A minibinder against a GyrI-like protein

A helical tyrosine, with another tyrosine one turn before it and a phenylalanine one turn after, marked the site on this GyrI-like small molecule binding domain-containing protein. Lysines and arginines bordered this aromatic strip. Every structure here, and every gain, loss or tie in binding, was computed rather than measured.

Target sequence: MEPEPHHTRKGASVMTQPAGFAPVLFKARKDPEIVEVPDTWCLTLSGVGAPESPAFQQAVEALYGLAYTLKFQQKAAGQDFKVPPLEGLWWSEPPEAFARTPREEWRWQLLIRMPEGITAEQVAATRGQAAAKKKNPRILDVAFERFAGGTAAQVLHVGPFSEEGPVIEQLHAFIAAQGYRLRGRHHEVYLSDFRRTPPEKLKTILRQPVEPAT

Starting binder, 64 residues: MVELSKEDLIEIELIKEEIREFQEKVKNGTATEKDVEDFNLFMFGTRQAFKILPDEEFLSLLYQ

Here is the predicted structure of the unmutated complex.
């Protein structure tokens, strides 16, 4: 058994009911940084269109409807958790054309992370019950999948989505300076409820998966 | 009139517990801005989980 000189007393190691998530998932600084993002199970739903579009809004509604149903099932079983922030991956076809792509053609995958203990069987049963009760038919399209993490660069953006450009440029310059290159898709973590939060107060983690530049 | 399952009724009681906990924070002056944001998202999510209910029936079940 190694001595644990670097283990904090592991406030996290006092065993209670672990319903949380690794803090790195939902924290960022205003200065760019490199982080290691863990894999987690996620509820996901993909689509095409502007964030203002009905397709996008219906996807958000379906994800939250399923997530909160699962939360209350878990709470009833003594395994409550807090539903984490919405996240989104964004890209275009072709990927290099994103800046020139009309917003109605933007592709997205929205996701809500689920804690360990929620199973594929549980999710499937819950989707079926929602369909049978006609609560929200878009729930049937929600996938439950292991969402890969890995090395990423990230920065906290405070302000309107329309002002992300310069911050993303700063992030990309940081990535190159650190010896990395872009990998995968642009990723956002919505720390604020963008349906209710004034644009100047929005908080968004801008996260870019990376790989060594060699 | 929408019939609720036993499971639905259990979930409603759990939702009411969360509402009471938040209302107590407001009453005691301990609710933070984050508590308000979390509660608003919680209400949005629970509304979606019970979309089959009309708005007035949903609110009636939760607030008295």
């Amino acid at each position: 058994m190694e001595p644990e000189p670097h283990h904090t007393r592991k406030g996290a190691s006092v065993m209670t009911q672990p319903a949380g998530f690794a803090p790195v998932l939902f924290k960022a600084r205003k200065d760019p940084e490199i982080v290691e993002v863990p894999d987690t199970w996620c509820l996901t739903l993909s689509g095409v269109g502007a964030p203002e579009s009905p397709a996008f809004q219906q996807a958000v509604e379906a994800l939250y409807g399923l997530a909160y149903t699962l939360k209350f099932q878990q709470k009833a079983a003594g395994q409550d958790f807090k539903v984490p922030p919405l996240e989104g991956l964004w890209w275009s076809e072709p990927p290099e054309a994103f800046a020139r792509t009309p917003r109605e053609e933007w592709r997205w995958q929205l996701l809500i992370r689920m804690p360990e203990g929620i199973t594929a069987e549980q999710v499937a049963a819950t989707r079926g019950q929602a369909a049978a009760k006609k609560k929200n038919p878009r729930i049937l399209d929600v996938a439950f999948e292991r969402f890969a993490g890995g090395t990423a660069a990230q920065v906290l953006h405070v302000g309107p989505f329309s002002e992300e450009g310069p911050v993303i440029e700063q992030l990309h310059a940081f990535i190159a300076a650190q010896g990395y290159r872009l990998r995968g898709r642009h990723h956002e973590v919505y720390l604020s409820d963008f349906r209710r939060t004034p644009p100047e107060k929005l908080k968004t983690i801008l996260r870019q998966p990376v790989e060594p530049a060699t | 009139m929408v019939e609720l399952s036993k499971e639905d009724l259990i979930e409603i009681e759990l939702i009411k517990e969360e509402i009471r906990e938040f209302q107590e924070k407001v009453k005691n002056g301990t609710a933070t801005e984050k508590d308000v944001e979390d509660f608003n998202l919680f209400m949005f999510g629970t509304r979606q989980a019970f979309k089959i209910l009309p708005d007035e029936e949903f609110l009636s079940l939760l607030y008295q």

The central tyrosine was target Y68. The binder's second helix laid F42 against it, with L41 and F44 on target Y64. The first helix covered target F72 with E11, L14 and I15, while binder D8, E18 and D38 formed salt bridges to the surrounding lysines.

1. G45V replaced a second-helix glycine that grazed target Y64, G65 and Y68. Predicted affinity fell sharply from that of the starting design, and the variant could not be placed reliably on the target. The helices probably approached too closely here to admit a branched side chain.

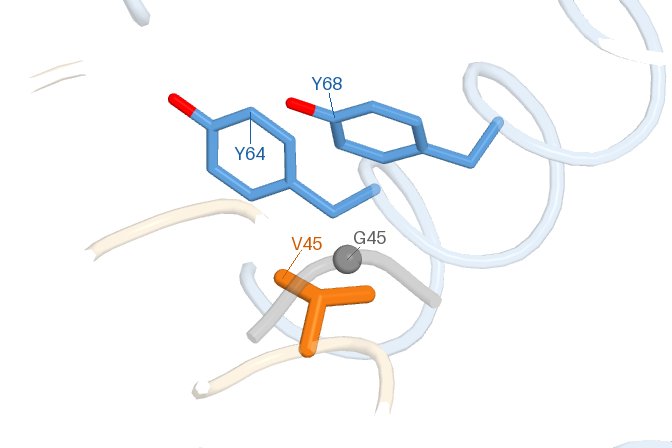
G45V beside target Y64 and Y68, with the old side chain in gray, the new one in orange and target residues in blue. Only one of the repeated predictions is pictured each time, with dashes for its possible hydrogen bonds; the discussion ignores those that don't recur across predictions.

2. I52F changed a binder loop residue that rested against target K133. Binding was predicted to be far better, and this variant became the incumbent. The phenylalanine met the same lysine, so the contacts alone did not explain the gain, though a broad ring may have covered the lysine's aliphatic stem better.

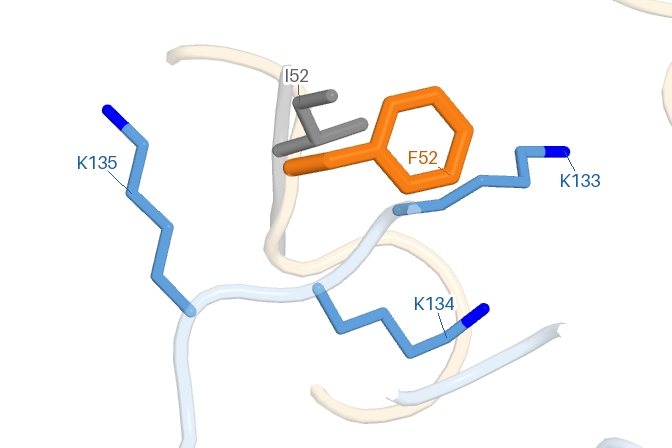
I52F with target K133, K134 and K135.

3. E18Q, N40Q and F42L came together. Binder E18 had formed salt bridges with target K71 and K75, N40 had touched target R196, and F42 had lain against target Y68, K71 and F72. Versus the incumbent, this was predicted to be a much weaker binder. The pose shifted, Q18 had no lasting partner, and Q40 and L42 made only glancing contacts. Lost charge pairing and reduced aromatic packing were both plausible causes.

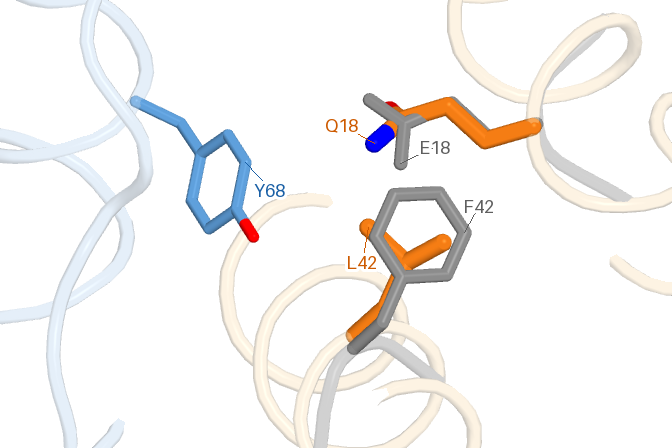
E18Q and F42L with target Y68, the old binder superimposed on the new pose.

4. R20K, K34E and R47L were combined. Binder R20, in the first helix, and R47, in the second, had lacked stable target contacts, while K34 had sat near the like charge of target K82. The modelled complex bound far more tightly, and all three replacements joined I52F in the incumbent. K20 and E34 had no steady partners, and L47 only brushed target R196, but the binder moved, its D8 leaving target K133 to pair, alongside E11, with target K134. Relief of repulsion may have helped, although no replacement could be credited alone.

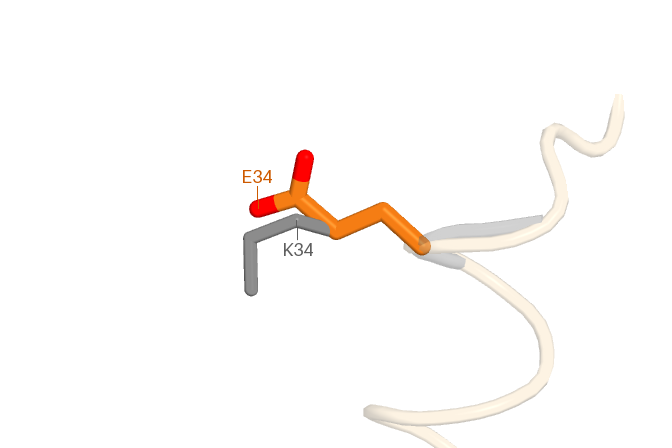
K34E, with the old binder laid onto the new pose and no target residue near enough to draw.

5. Q48M replaced a second-helix glutamine that hydrogen-bonded to target Q57 and leaned on V60 and Y64. The variant was predicted to hold on about as tightly as the incumbent and was not kept. Methionine gave up the hydrogen bond but retained the packing and reached target E61, perhaps an even trade.

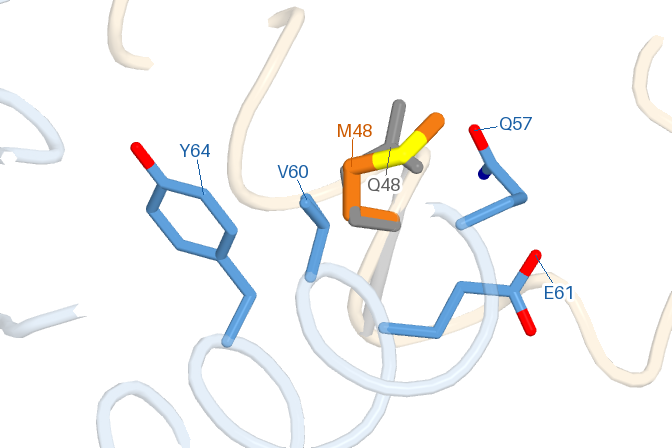
Q48M among target Q57, V60, E61 and Y64.

6. K51L altered a binder loop lysine lying against target E61. Predicted affinity dropped steeply. Leucine still touched the glutamate but offered no complementary charge, the likeliest reason for the loss. The hydrogen bond from binder Q48 to target Q57 also disappeared, although the previous variant had tolerated its absence.

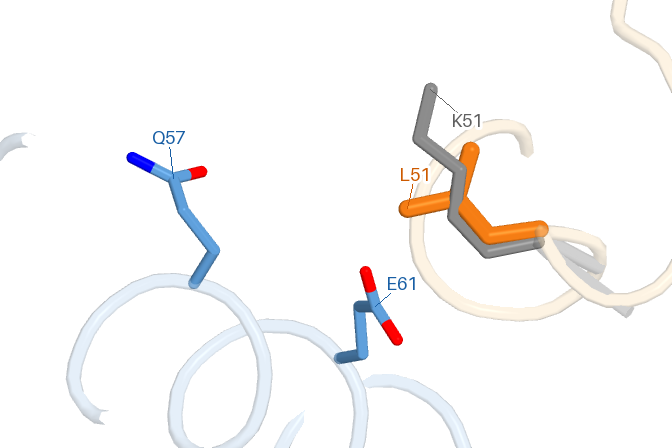
K51L with target Q57 and E61.

7. E33L replaced a second-helix glutamate that formed a salt bridge with target K203. Computed binding was equivalent, so the incumbent stayed. Leucine found no regular partner, while binder E7 gained a salt bridge to target K133. That may have compensated, or binder E37, which also paired with target K203, may have sufficed.

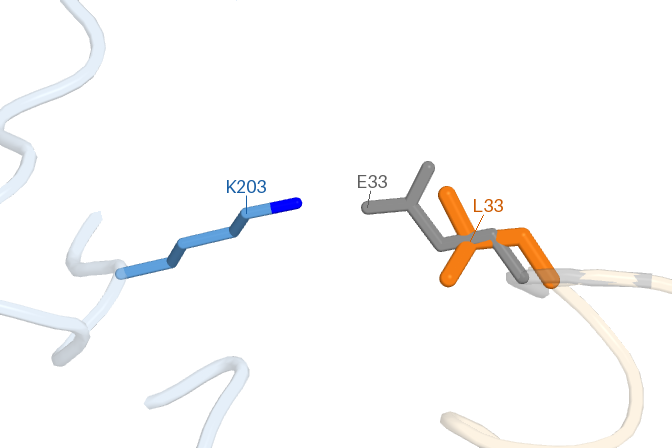
E33L with target K203.

8. D8L changed the first-helix aspartate paired with target K134. The variant was predicted to be as good a binder as the incumbent and was not carried forward. Leucine lay along target K133 and K134, while binder F52 lost touch with target K135. Nonpolar contact with the lysine stems apparently made up for the salt bridge.

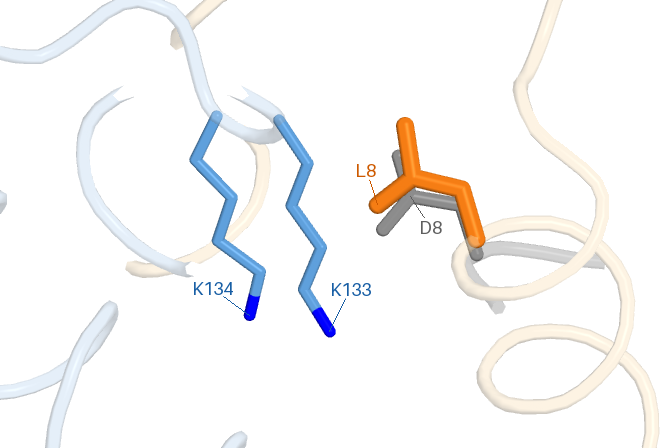
D8L beside target K133 and K134.

9. N40Y, Q48F and F50Q all fell in the second helix. Binder N40 by now had no stable contact, Q48 engaged target Q57, V60 and Y64, and F50 skimmed target K134. The modelled complex bound far less tightly, and its pose was too uncertain to read. The new rings may have crowded the interface, or losing F50 may have unsettled the binder's own fold.

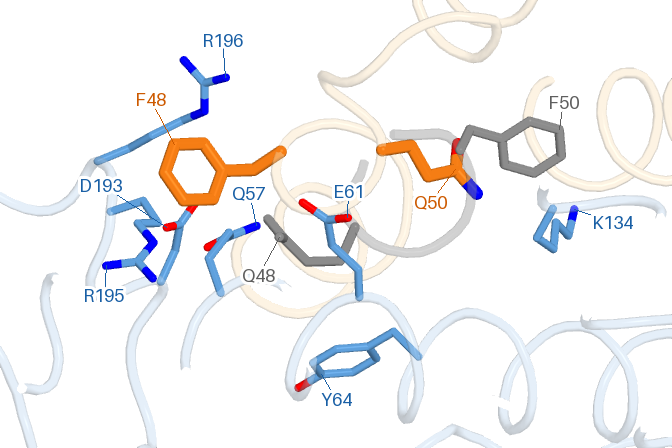
Q48F and F50Q, laid onto the earlier design's pose, with target Q57, E61, Y64, K134, D193, R195 and R196.

10. L14R, E33L and D55L spanned the three helices. Binder L14 had contacted target F72 and K75, while E33 and D55 had paired with target K203 and R196, respectively. The variant was predicted to hold on much more loosely. R14 touched target A76, neither new leucine engaged, and the shifted binder lost its salt bridges to target K134 and K71. Since E33L alone had been neutral, suspicion fell on placing arginine near target lysines, removing binder D55, or both.

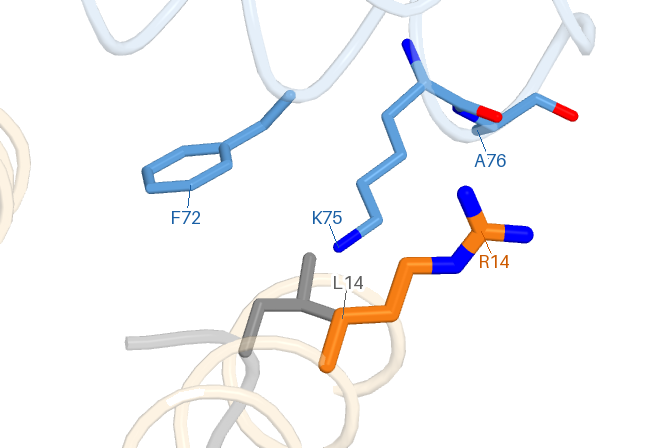
L14R with target F72, K75 and A76.

11. F42K replaced the second-helix ring resting on target Y68. Predicted affinity went down. Lysine reached target Y68 and F72, but the pose changed and salt bridges to target K134 and K203 were lost. A flexible cation probably suited this lysine-rimmed aromatic patch less well than a flat, neutral ring.

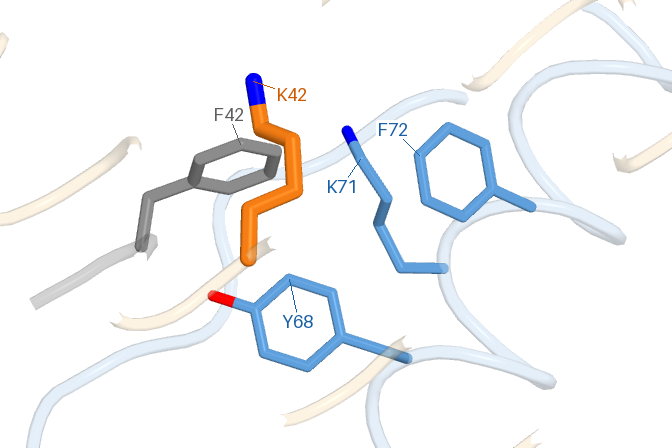
F42K with target Y68, K71 and F72.

12. L14F enlarged the first-helix leucine that met target F72 and K75. Its computed binding was judged equivalent, and the incumbent was retained. Phenylalanine kept both contacts and added target A76, suggesting room for a larger hydrophobic group but little reward for one.

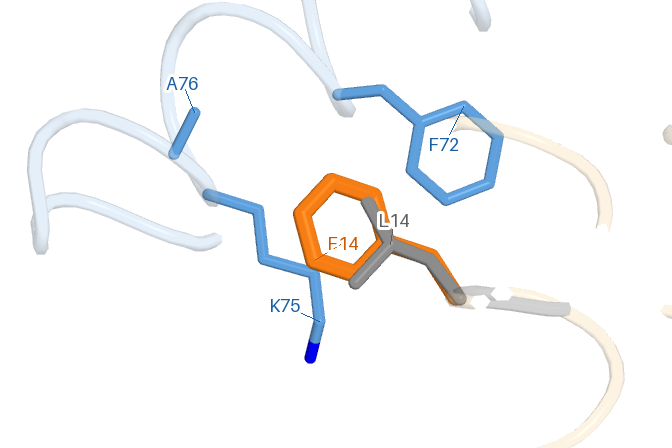
L14F beside target F72, K75 and A76.

13. D8W returned to the binder aspartate that paired with target K134. Versus the incumbent, it was predicted to bind about equally well and was not adopted. Tryptophan settled against target K133. As with D8L, packing on a lysine seemed an adequate substitute for charge pairing.

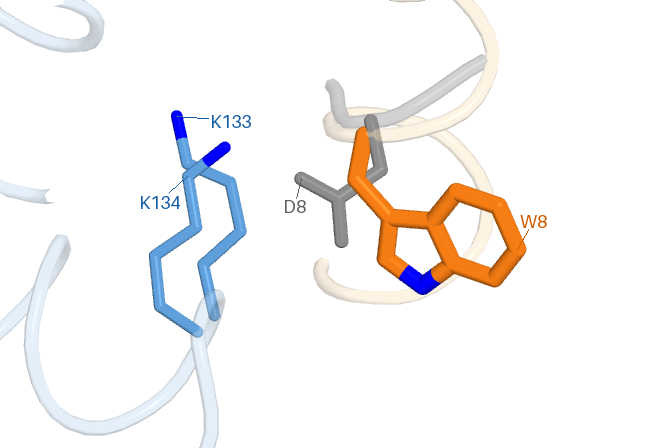
D8W with target K133 and K134.

14. E7D shortened a first-helix glutamate lying against target K133. The modelled complex bound about as tightly as the incumbent, which stayed. Aspartate only grazed target Q129 and K133, and binder E18 lost its salt bridge to target K75, so neither original interaction appeared essential.

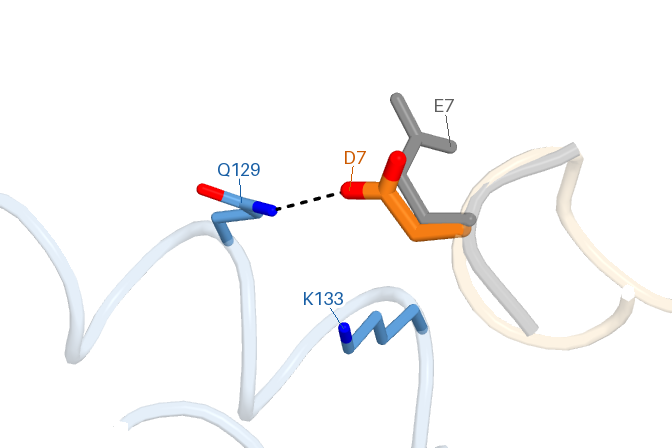
E7D with target Q129 and K133.

15. E7M, L14V and F44L came together. Binder E7 had touched target K133, L14 had met target F72 and K75, and F44 had nestled among target Y64, D193, F194 and R195. The predicted hold on the target was far looser. In a shifted pose, M7 brushed target Q73, V14 contacted target K75 and A76, and L44 had no persistent contact. Losing the well-surrounded F44 ring was a likely contributor, though it was not tested alone.

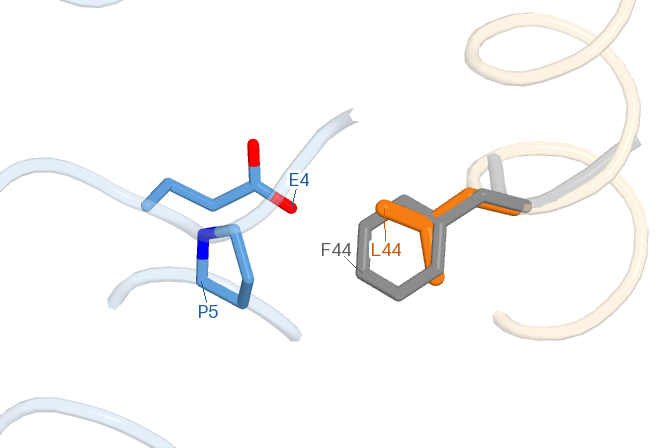
F44L with target E4 and P5, the old binder superimposed on the new pose.

16. E11D, L41Y and F42V were combined. Binder E11 had touched target F72 and paired with K134, L41 had sat against target P85, L191 and S192, and F42 had covered target Y68. The modelled complex bound much less tightly. D11 barely reached target F72 and Q73, V42 stayed on target Y68, and Y41 met target Y64 and hydrogen-bonded to the D193 backbone. The binder shifted and lost salt bridges to target K134 and K203. Redistributing bulk along the second helix may have spoiled the fit, but the shorter acid could also have contributed.

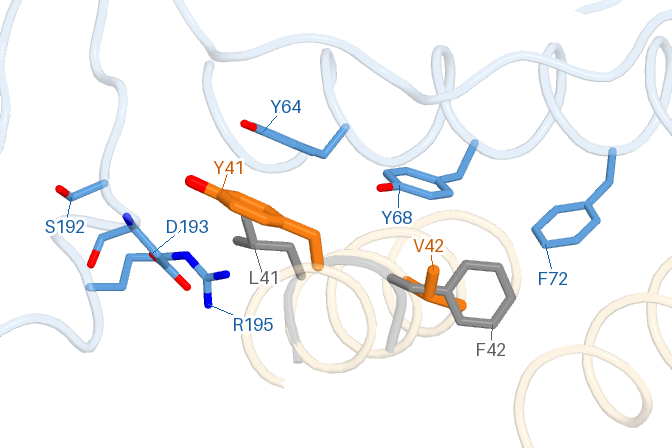
L41Y and F42V with target Y64, Y68, F72, S192, D193 and R195, the old binder laid onto the new pose.

The best design overall was variant 4, carrying R20K, K34E, R47L and I52F. It was predicted to bind far better than the start, with a confidently modelled interface.

Final binder: MVELSKEDLIEIELIKEEIKEFQEKVKNGTATEEDVEDFNLFMFGTLQAFKFLPDEEFLSLLYQ

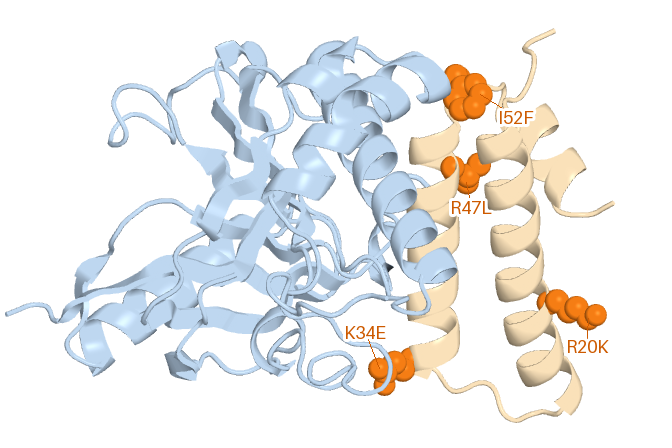
The whole final complex, with the target in pale blue, the binder in pale orange and side chains that differ from the start as orange spheres.

The predictions favored a second helix fitted closely against target Y64 and Y68, with glycine at binder position 45 and phenylalanine at 42. Binder L41 and F44 extended this packing onto the target loops, although the evidence for keeping them came only from combined replacements. In the following binder loop, the preference was for lysine at 51, beside target E61, and phenylalanine at 52, against target K134 and K135. On the first helix, either leucine or phenylalanine at 14 served to cover target F72.

Around this core, the predictions favored acids facing the target's basic rim, as binder E11, E18, E37, D38 and D55 did, and the best design also carried glutamate rather than lysine at 34. Not every peripheral contact mattered, since binder positions 7, 8 and 33 tolerated the single replacements tried, and 48 accepted methionine. The predictions argued against branching at 45, lysine or smaller aliphatic residues at 42, removing the positive charge at 51 and, more tentatively, adding positive charge beside the target's lysines.